Tuning a three-helix minibinder against UPF0145 protein GX716_08690

The binder covers a surface formed by a helical stretch of the target, the loop that follows it and the edge of neighboring strands, where nonpolar side chains lie among several arginines. The target is UPF0145 protein GX716_08690 from a Candidatus Fermentithermobacillaceae bacterium, and the sequence used may be one domain of it.

Target sequence: MIVTTTPSVQDRKIEEYLGIVAGEVALGTDFIRDFAAQLADFFGARTSAYEQKLVEARAACIRELSARAAQLGANAIVGVKIDHEILTNGMMLVLATGTAVKLA

Starting binder, 79 residues: EDIVEKFAKKFKKLEERVEELLEKLEDGDDEEEDELDEELAKLIIEADELFQEVEEYLGEGDEEETEAFFEELRREVRQ

Folding the sequences together gives this model.
Amino acid sequence: MIVTTTPSVQDRKIEEYLGIVAGEVALGTDFIRDFAAQLADFFGARTSAYEQKLVEARAACIRELSARAAQLGANAIVGVKIDHEILTNGMMLVLATGTAVKLA
Amino acid sequence: EDIVEKFAKKFKKLEERVEELLEKLEDGDDEEEDELDEELAKLIIEADELFQEVEEYLGEGDEEETEAFFEELRREVRQ
Repeated sequence: MIVTTTPSVQDRKIEEYLGIVAGEVALGTDFIRDFAAQLADFFGARTSAYEQKLVEARAACIRELSARAAQLGANAIVGVKIDHEILTNGMMLVLATGTAVKLA
Repeated sequence: EDIVEKFAKKFKKLEERVEELLEKLEDGDDEEEDELDEELAKLIIEADELFQEVEEYLGEGDEEETEAFFEELRREVRQ
């Protein structure tokens, strides 16, 4: 499965547009507060380790996006975009969207 | 100009604000909690963007080079 932010893949013709696919992860306020505390500890020298929690959340979104595209018979997802949205209660929603296609 | 000092200035400002918000949340004012959590979430996104900028600056360097850069960065933030 090719996953790209570009609208196409060089030298590969789009034979079929299979639909919009999406993946999402919701992160609660406990996650946000824990991440913030870890960030402060990292720069305050209380720990030398920093865990990239948002990287893992984005990877989960891409895995969900890819699984949905495969269910549609796609071999690629083009126009992929990842967004982080803050909800009114302080939760964060990580979204990945794209267009599932069949390349030649 | 010194790229480590430029990043350190941004991270120091962000870290100080994060600590301020965490202290306010511990004070237990329920009426402000949603606004504090929303601001904290914004700061986490800013931190993520700054880490991505550092990684773009470093390019496809190895893990040891990245760790050395962050060690120097933390030293500058504490000054």

All structures and outcomes here are computed, and none is measured in a laboratory. Each mutant carries two replacements in the binder and is compared with the incumbent, the best design so far. Target residues are labeled as such, and all others belong to the binder.

Mutant 1. D48Q/E55T changes two acids on helix 2. D48 lies against target L54 and forms a salt bridge with target R58, while E55 hydrogen-bonds to target Q52. The pair is predicted to diminish binding sharply, and the model cannot place the binder with confidence. Glutamine has no charge to offer the arginine and threonine has less reach than glutamate, so either loss could contribute.

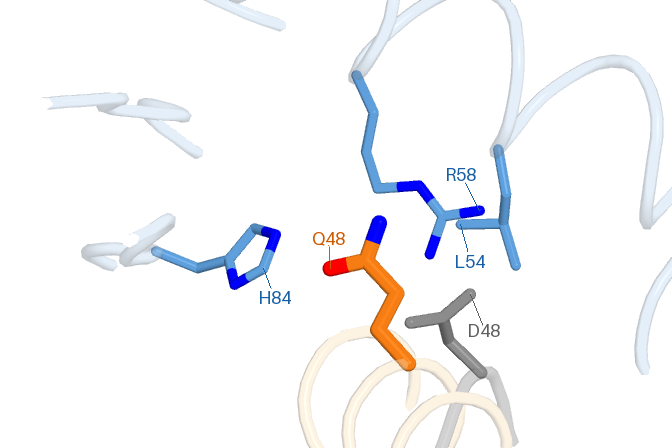
D48Q beside target L54, R58 and H84, with the old side chain in gray, the new one in orange and target residues in blue. Throughout, dashed lines are the polar contacts of just the one model drawn; a bond that most other predictions lack is treated as absent in the text.

Mutant 2. F70D/L73F alters helix 3, where F70 rests on target F42 and L73 on target F43. The predicted effect is negative. F73 still meets target F43, but D70 finds no lasting partner, and R74 and R78 lose contacts with target F42 and A45, respectively. A small, charged aspartate is probably poor cover for an aromatic ring.

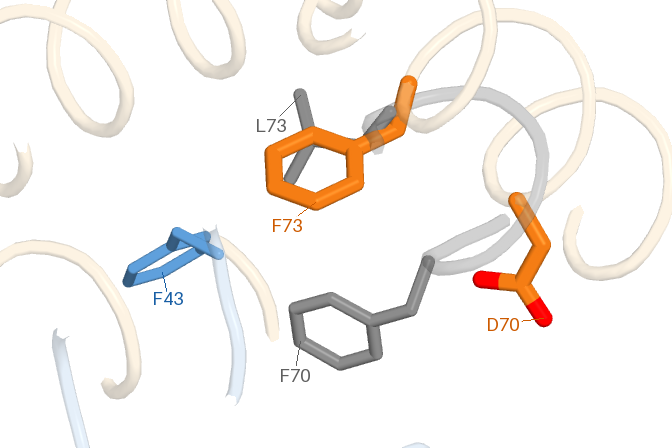
F70D and L73F near target F43, with the old binder laid onto the new pose.

Mutant 3. In E19K/E38W, the first glutamate touches target A40 and pairs with target R46, and the second lies on target I86 and T88. The change is expected to hurt. K19 keeps the alanine contact but loses the salt bridge, and W38 reaches only target I86. Putting a positive charge where an acid faced an arginine is a plausible cause, although the bulky tryptophan may share the blame.

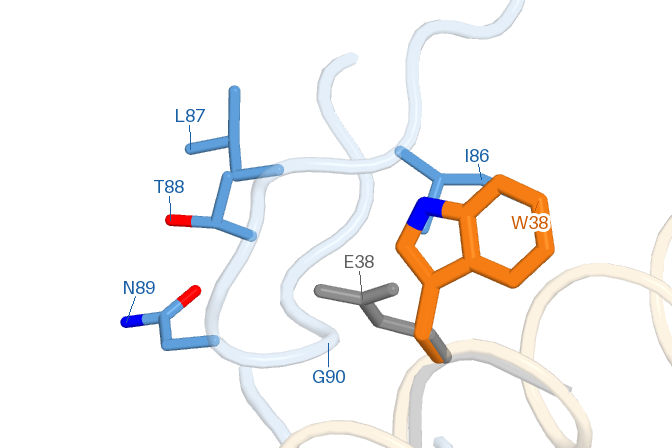
E38W next to target I86, L87, T88, N89 and G90.

Mutant 4. F11Y/I44K replaces F11, which touches target F43, and I44, which sits among target I32, F35, A36 and L54. The mutant is predicted to destabilize the complex severely, and no reliable arrangement emerges. Burying a lysine's charge among nonpolar groups is costly, making it a likelier culprit than the added hydroxyl at position 11.

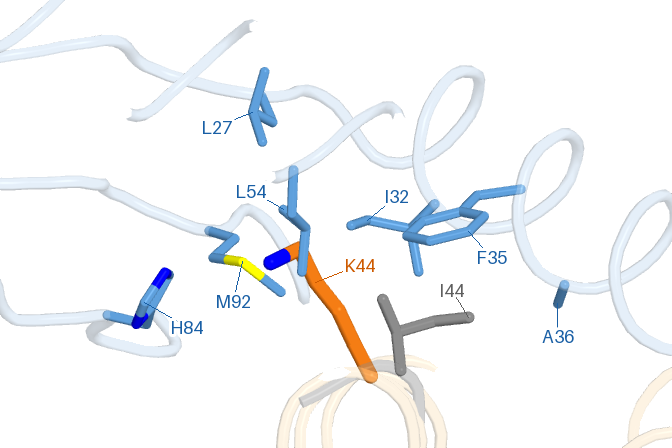
I44K, laid onto the earlier design's pose, amid target L27, I32, F35, A36, L54, H84 and M92.

Mutant 5. D34E/I44V lengthens an acid that only grazes target T88 and N89, and trims the isoleucine nestled against target I32, F35, A36 and L54. It is predicted to diminish binding. E34 now rests on target N89, V44 retains only target F35, and the hydrogen bond from E55 to target Q52 disappears. Looser packing in this particular design may be responsible, but the result cannot be assigned to valine alone.

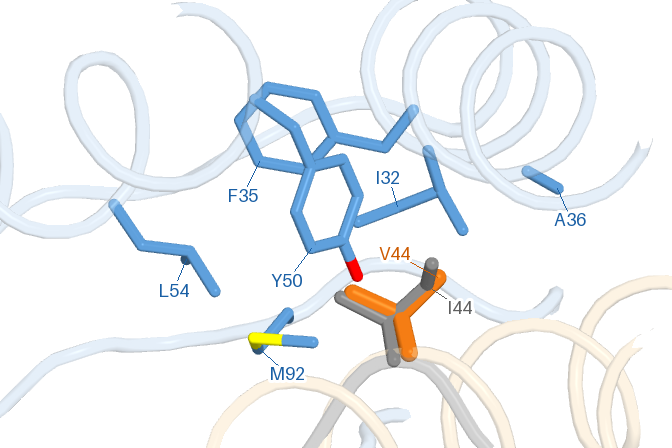
I44V among target I32, F35, A36, Y50, L54 and M92.

Mutant 6. E19W/L25M acts on helix 1, where E19 contacts target A40 and R46, and L25 leans on target R33. The predicted effect is strongly negative, with the binder's position left uncertain. Tryptophan, like the lysine tried earlier, cannot form the salt bridge to target R46. Both results suggest that an acid suits position 19, though neither isolates it.

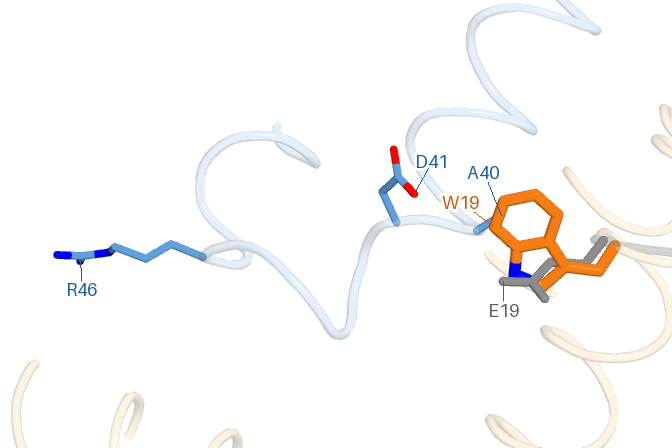
E19W beside target A40, D41 and R46.

Mutant 7. I45P/R74Q replaces I45, which covers target H84, I86 and M92, and R74, which lies along target F42 and F43. This is expected to hurt badly, and the model settles on no trustworthy complex. Proline lacks the backbone NH that a helix needs, so it may distort helix 2 as well as remove strand contacts. Any cost of Q74 cannot be separated from that.

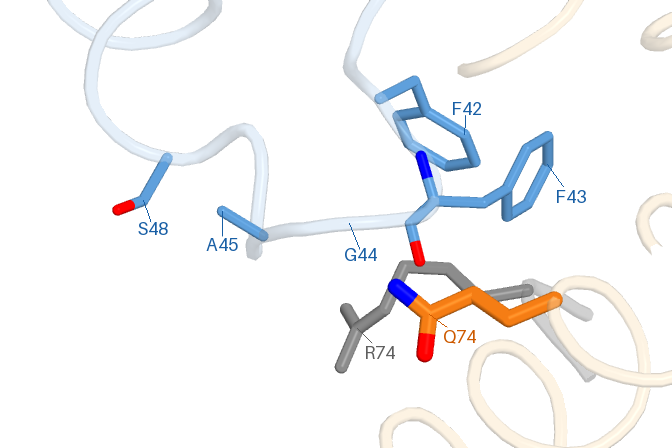
R74Q near target F42, F43, G44, A45 and S48.

Mutant 8. F11M/R74T changes two neighbors of target F43, with R74 also touching target F42. A large drop in binding is predicted. M11 still contacts target F43, and T74 hydrogen-bonds to that residue's backbone, but V77 loses hold of it and E55 loses its bond to target Q52. The new hydrogen bond apparently fails to make up for giving up an aromatic ring and a long side chain.

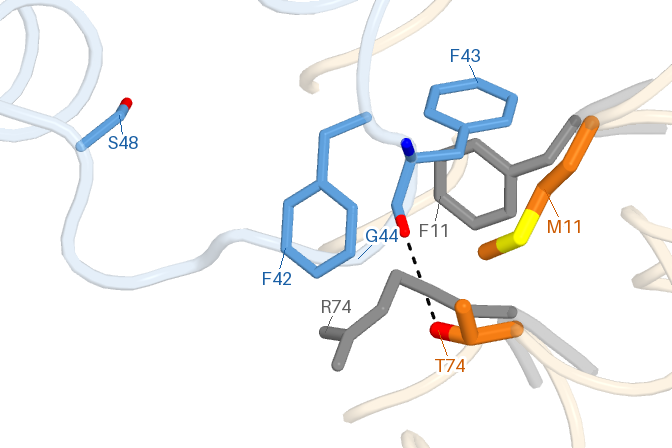
R74T and F11M around target F42, F43, G44 and S48.

Mutant 9. A41Q/F70Y enlarges A41, which faces target I86, and adds a hydroxyl to F70, which faces target F42. The pair is predicted to destabilize the complex greatly, yielding no dependable placement. Alanine lets a helix approach a strand closely, so a longer, polar glutamine may crowd the fit. The tyrosine's share is unknown.

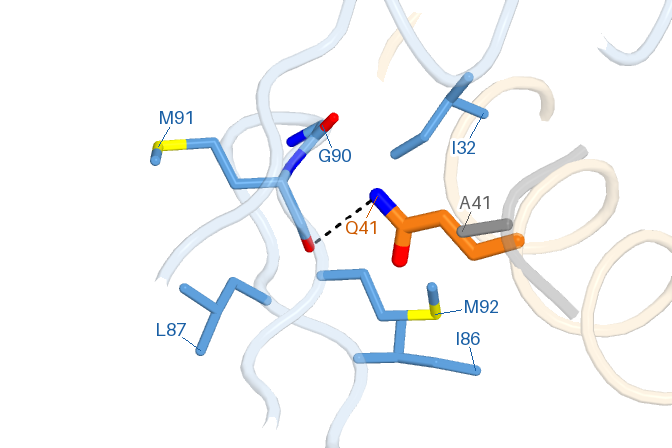
A41Q facing target I32, I86, L87, G90, M91 and M92.

Mutant 10. E38R/F51Y reverses the charge of E38, which lies on target I86 and T88, and adds a hydroxyl to F51, which contacts target L39, F42, F43 and Y50. The mutant is predicted to boost binding and becomes the incumbent. R38 keeps both neighbors and adds a hydrogen bond to the backbone of target T88, while Y51 sits against target Y50 and Q52. R74 also gains a bond to the backbone of target T47, though E55 loses its own to target Q52. Arginine can donate to a backbone carbonyl where glutamate cannot, and tyrosine may suit the more polar rim, so either could account for the gain.

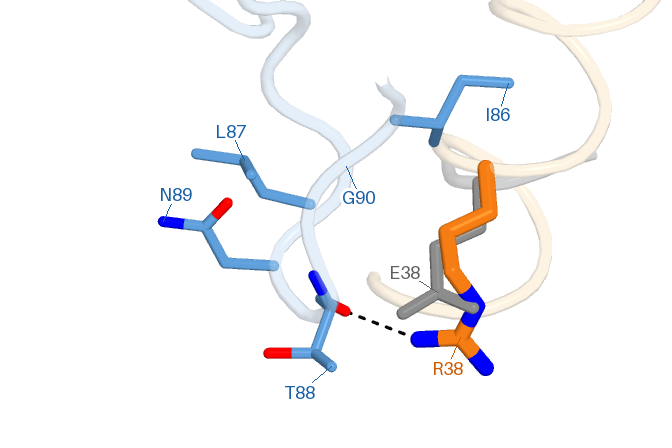
E38R alongside target I86, L87, T88, N89 and G90.

Mutant 11. E15R/V18M is built on this new incumbent, in which E15 touches target L39, A40 and F43, and V18 touches target A36. Predicted binding is essentially unchanged, so the mutant is set aside. R15 retains target A40 and F43, and M18 spreads across target A36, L39, A40 and F43. Meanwhile E19 comes close to the like charge of target D41 and F70 leaves target F42, which may cancel any benefit.

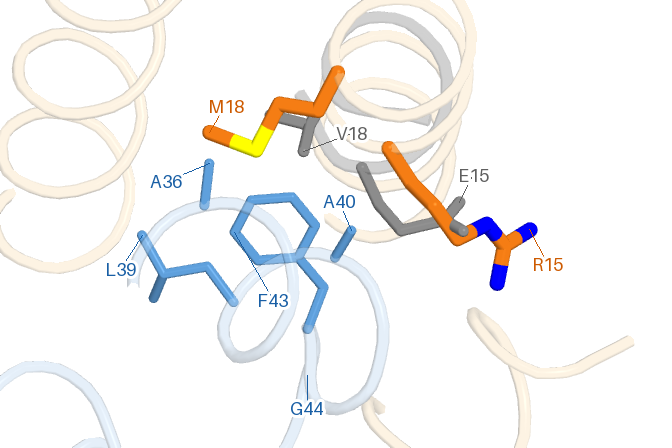
V18M and E15R over target A36, L39, A40, F43 and G44.

Mutant 12. D34Y/R38D replaces D34, now resting on target N89, and R38, which contacts target I86 and bonds to the backbone of target T88. The predicted effect is heavily negative, and no credible docking remains. Aspartate is short and cannot donate that hydrogen bond, which fits a preference for arginine here. A bulky tyrosine beside the same loop could also interfere.

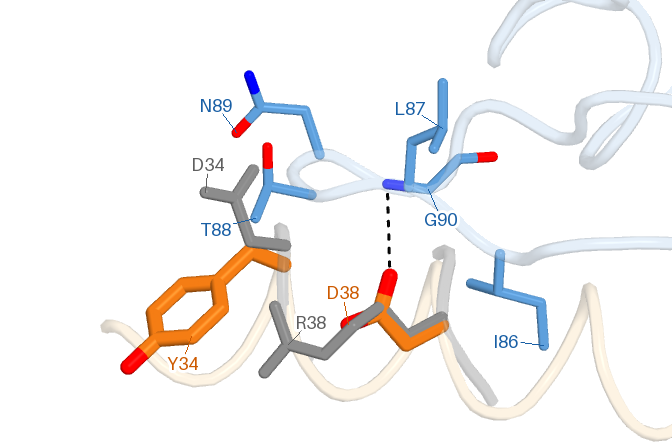
R38D and D34Y by target I86, L87, T88, N89 and G90.

Mutant 13. F11L/R78A removes the ring that meets target F43 and an arginine that now hydrogen-bonds to the backbone of target G44. The change is expected to hurt. L11 still touches target F43, but A78 has no consistent contact, and Y51 parts from target Y50 and Q52. The lost hydrogen bond may matter, as may the ring, since every mutant lacking F11 so far has fared worse.

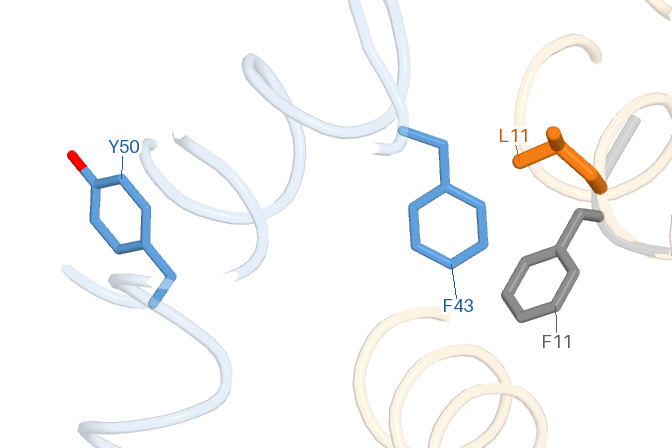
F11L near target F43 and Y50.

Mutant 14. I44V/F70W shrinks I44, which in the incumbent touches target F35 and A36, and enlarges F70, which touches target F42, F43 and Y50. It is predicted to stabilize the complex and takes over as incumbent, carrying R38 and Y51 forward. V44 reaches target F35, A36, L39 and L54, while W70 contacts only target F42. Helix 1 gains contacts with target F42, F43 and G44, and R74 gives up its earlier ones. The interface seems to resettle around the pair. Because I44V also appeared in the unfavorable mutant 5, its value may depend on its companions, or tryptophan may supply the gain.

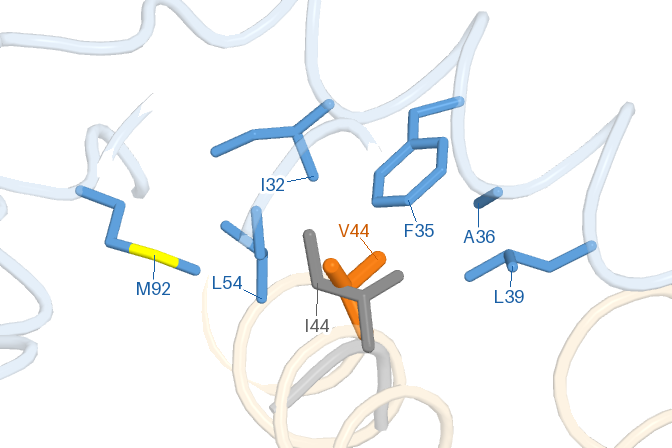
I44V surrounded by target I32, F35, A36, L39, L54 and M92.

Mutant 15. V18A/K42R shortens V18, now on target A36 and A40, and exchanges the basic residue lying on target I86. The predicted effect is neutral, and the incumbent stays. A18 keeps only target A40, but L22 picks up target A36, and R42 meets target I86 as lysine did. Together with mutant 11, this suggests that position 18 accepts nonpolar side chains of various sizes.

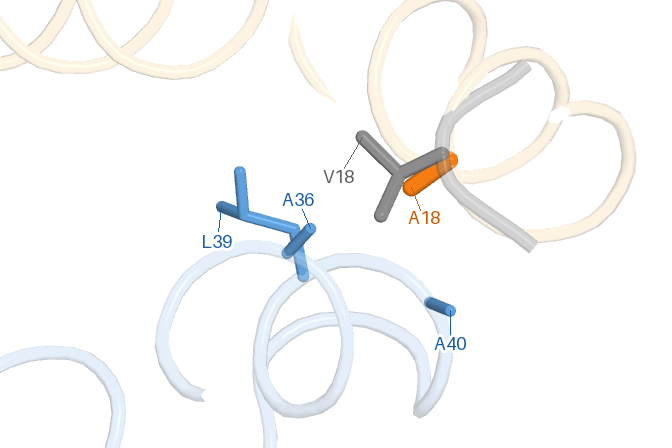
V18A above target A36, L39 and A40.

Mutant 16. D37Q/R74Q neutralizes D37, which touches target T29 and pairs with target R33, and R74, now against target A45 and S48. The mutant is predicted to diminish binding substantially. Q37 keeps target T29 but loses the salt bridge, Q74 lies on target G44 and A45, and new hydrogen bonds from Y51 to the target backbone do not compensate. The missing charge pair is a likely cost, though every mutant without R74 has also done much worse.

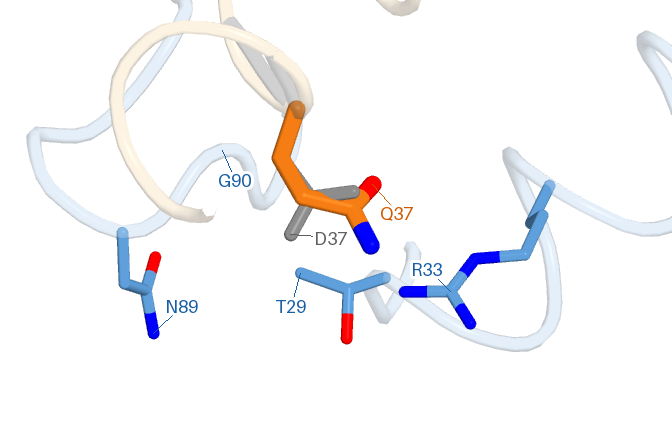
D37Q beside target T29, R33, N89 and G90.

The best design overall is mutant 14, which differs from the start by E38R/I44V/F51Y/F70W. It is predicted to bind far better than the starting design, and its interface is modeled with confidence.

Final binder: EDIVEKFAKKFKKLEERVEELLEKLEDGDDEEEDELDRELAKLVIEADELYQEVEEYLGEGDEEETEAFWEELRREVRQ

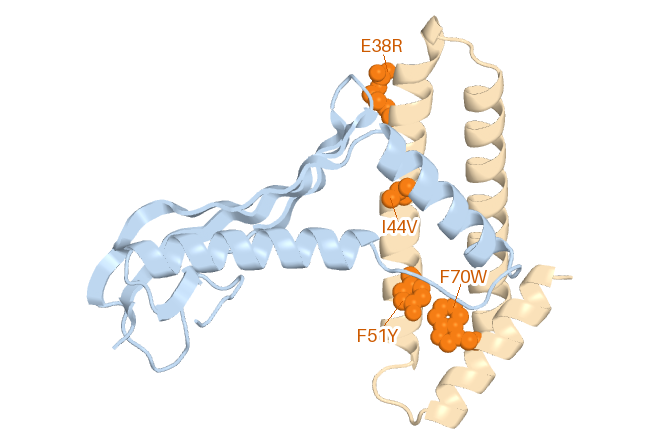
The whole final complex, with the target in pale blue, the binder in pale orange and the side chains that differ from the start as orange spheres.

Since replacements always came in pairs, preferences at single positions are inferences. The predictions favor a nonpolar center on helix 2: L40 and a compact V44 against the target helix around A36, a small A41 against target I32 and I86, and I45 over target H84, I86 and M92. They favor aromatic rings at binder positions 11, 51 and 70 around target F42, with F11 also covering target F43 and Y51 meeting target Y50.

Around that center, they favor acids facing the target's arginines: E33 and D37 for target R33, E15 and E19 for target R46, and D48 for target R58. Of these, E15 appears replaceable, as do binder V18 and K42. Arginine is favored at binder position 38, where it can bond to the backbone of target T88, and at 74 and 78, along the target loop around A45. The predictions argue against a buried charge at 44, proline at 45, a larger polar residue at 41, aspartate at 38 or 70, and giving up the acids at 19, 37 and 48.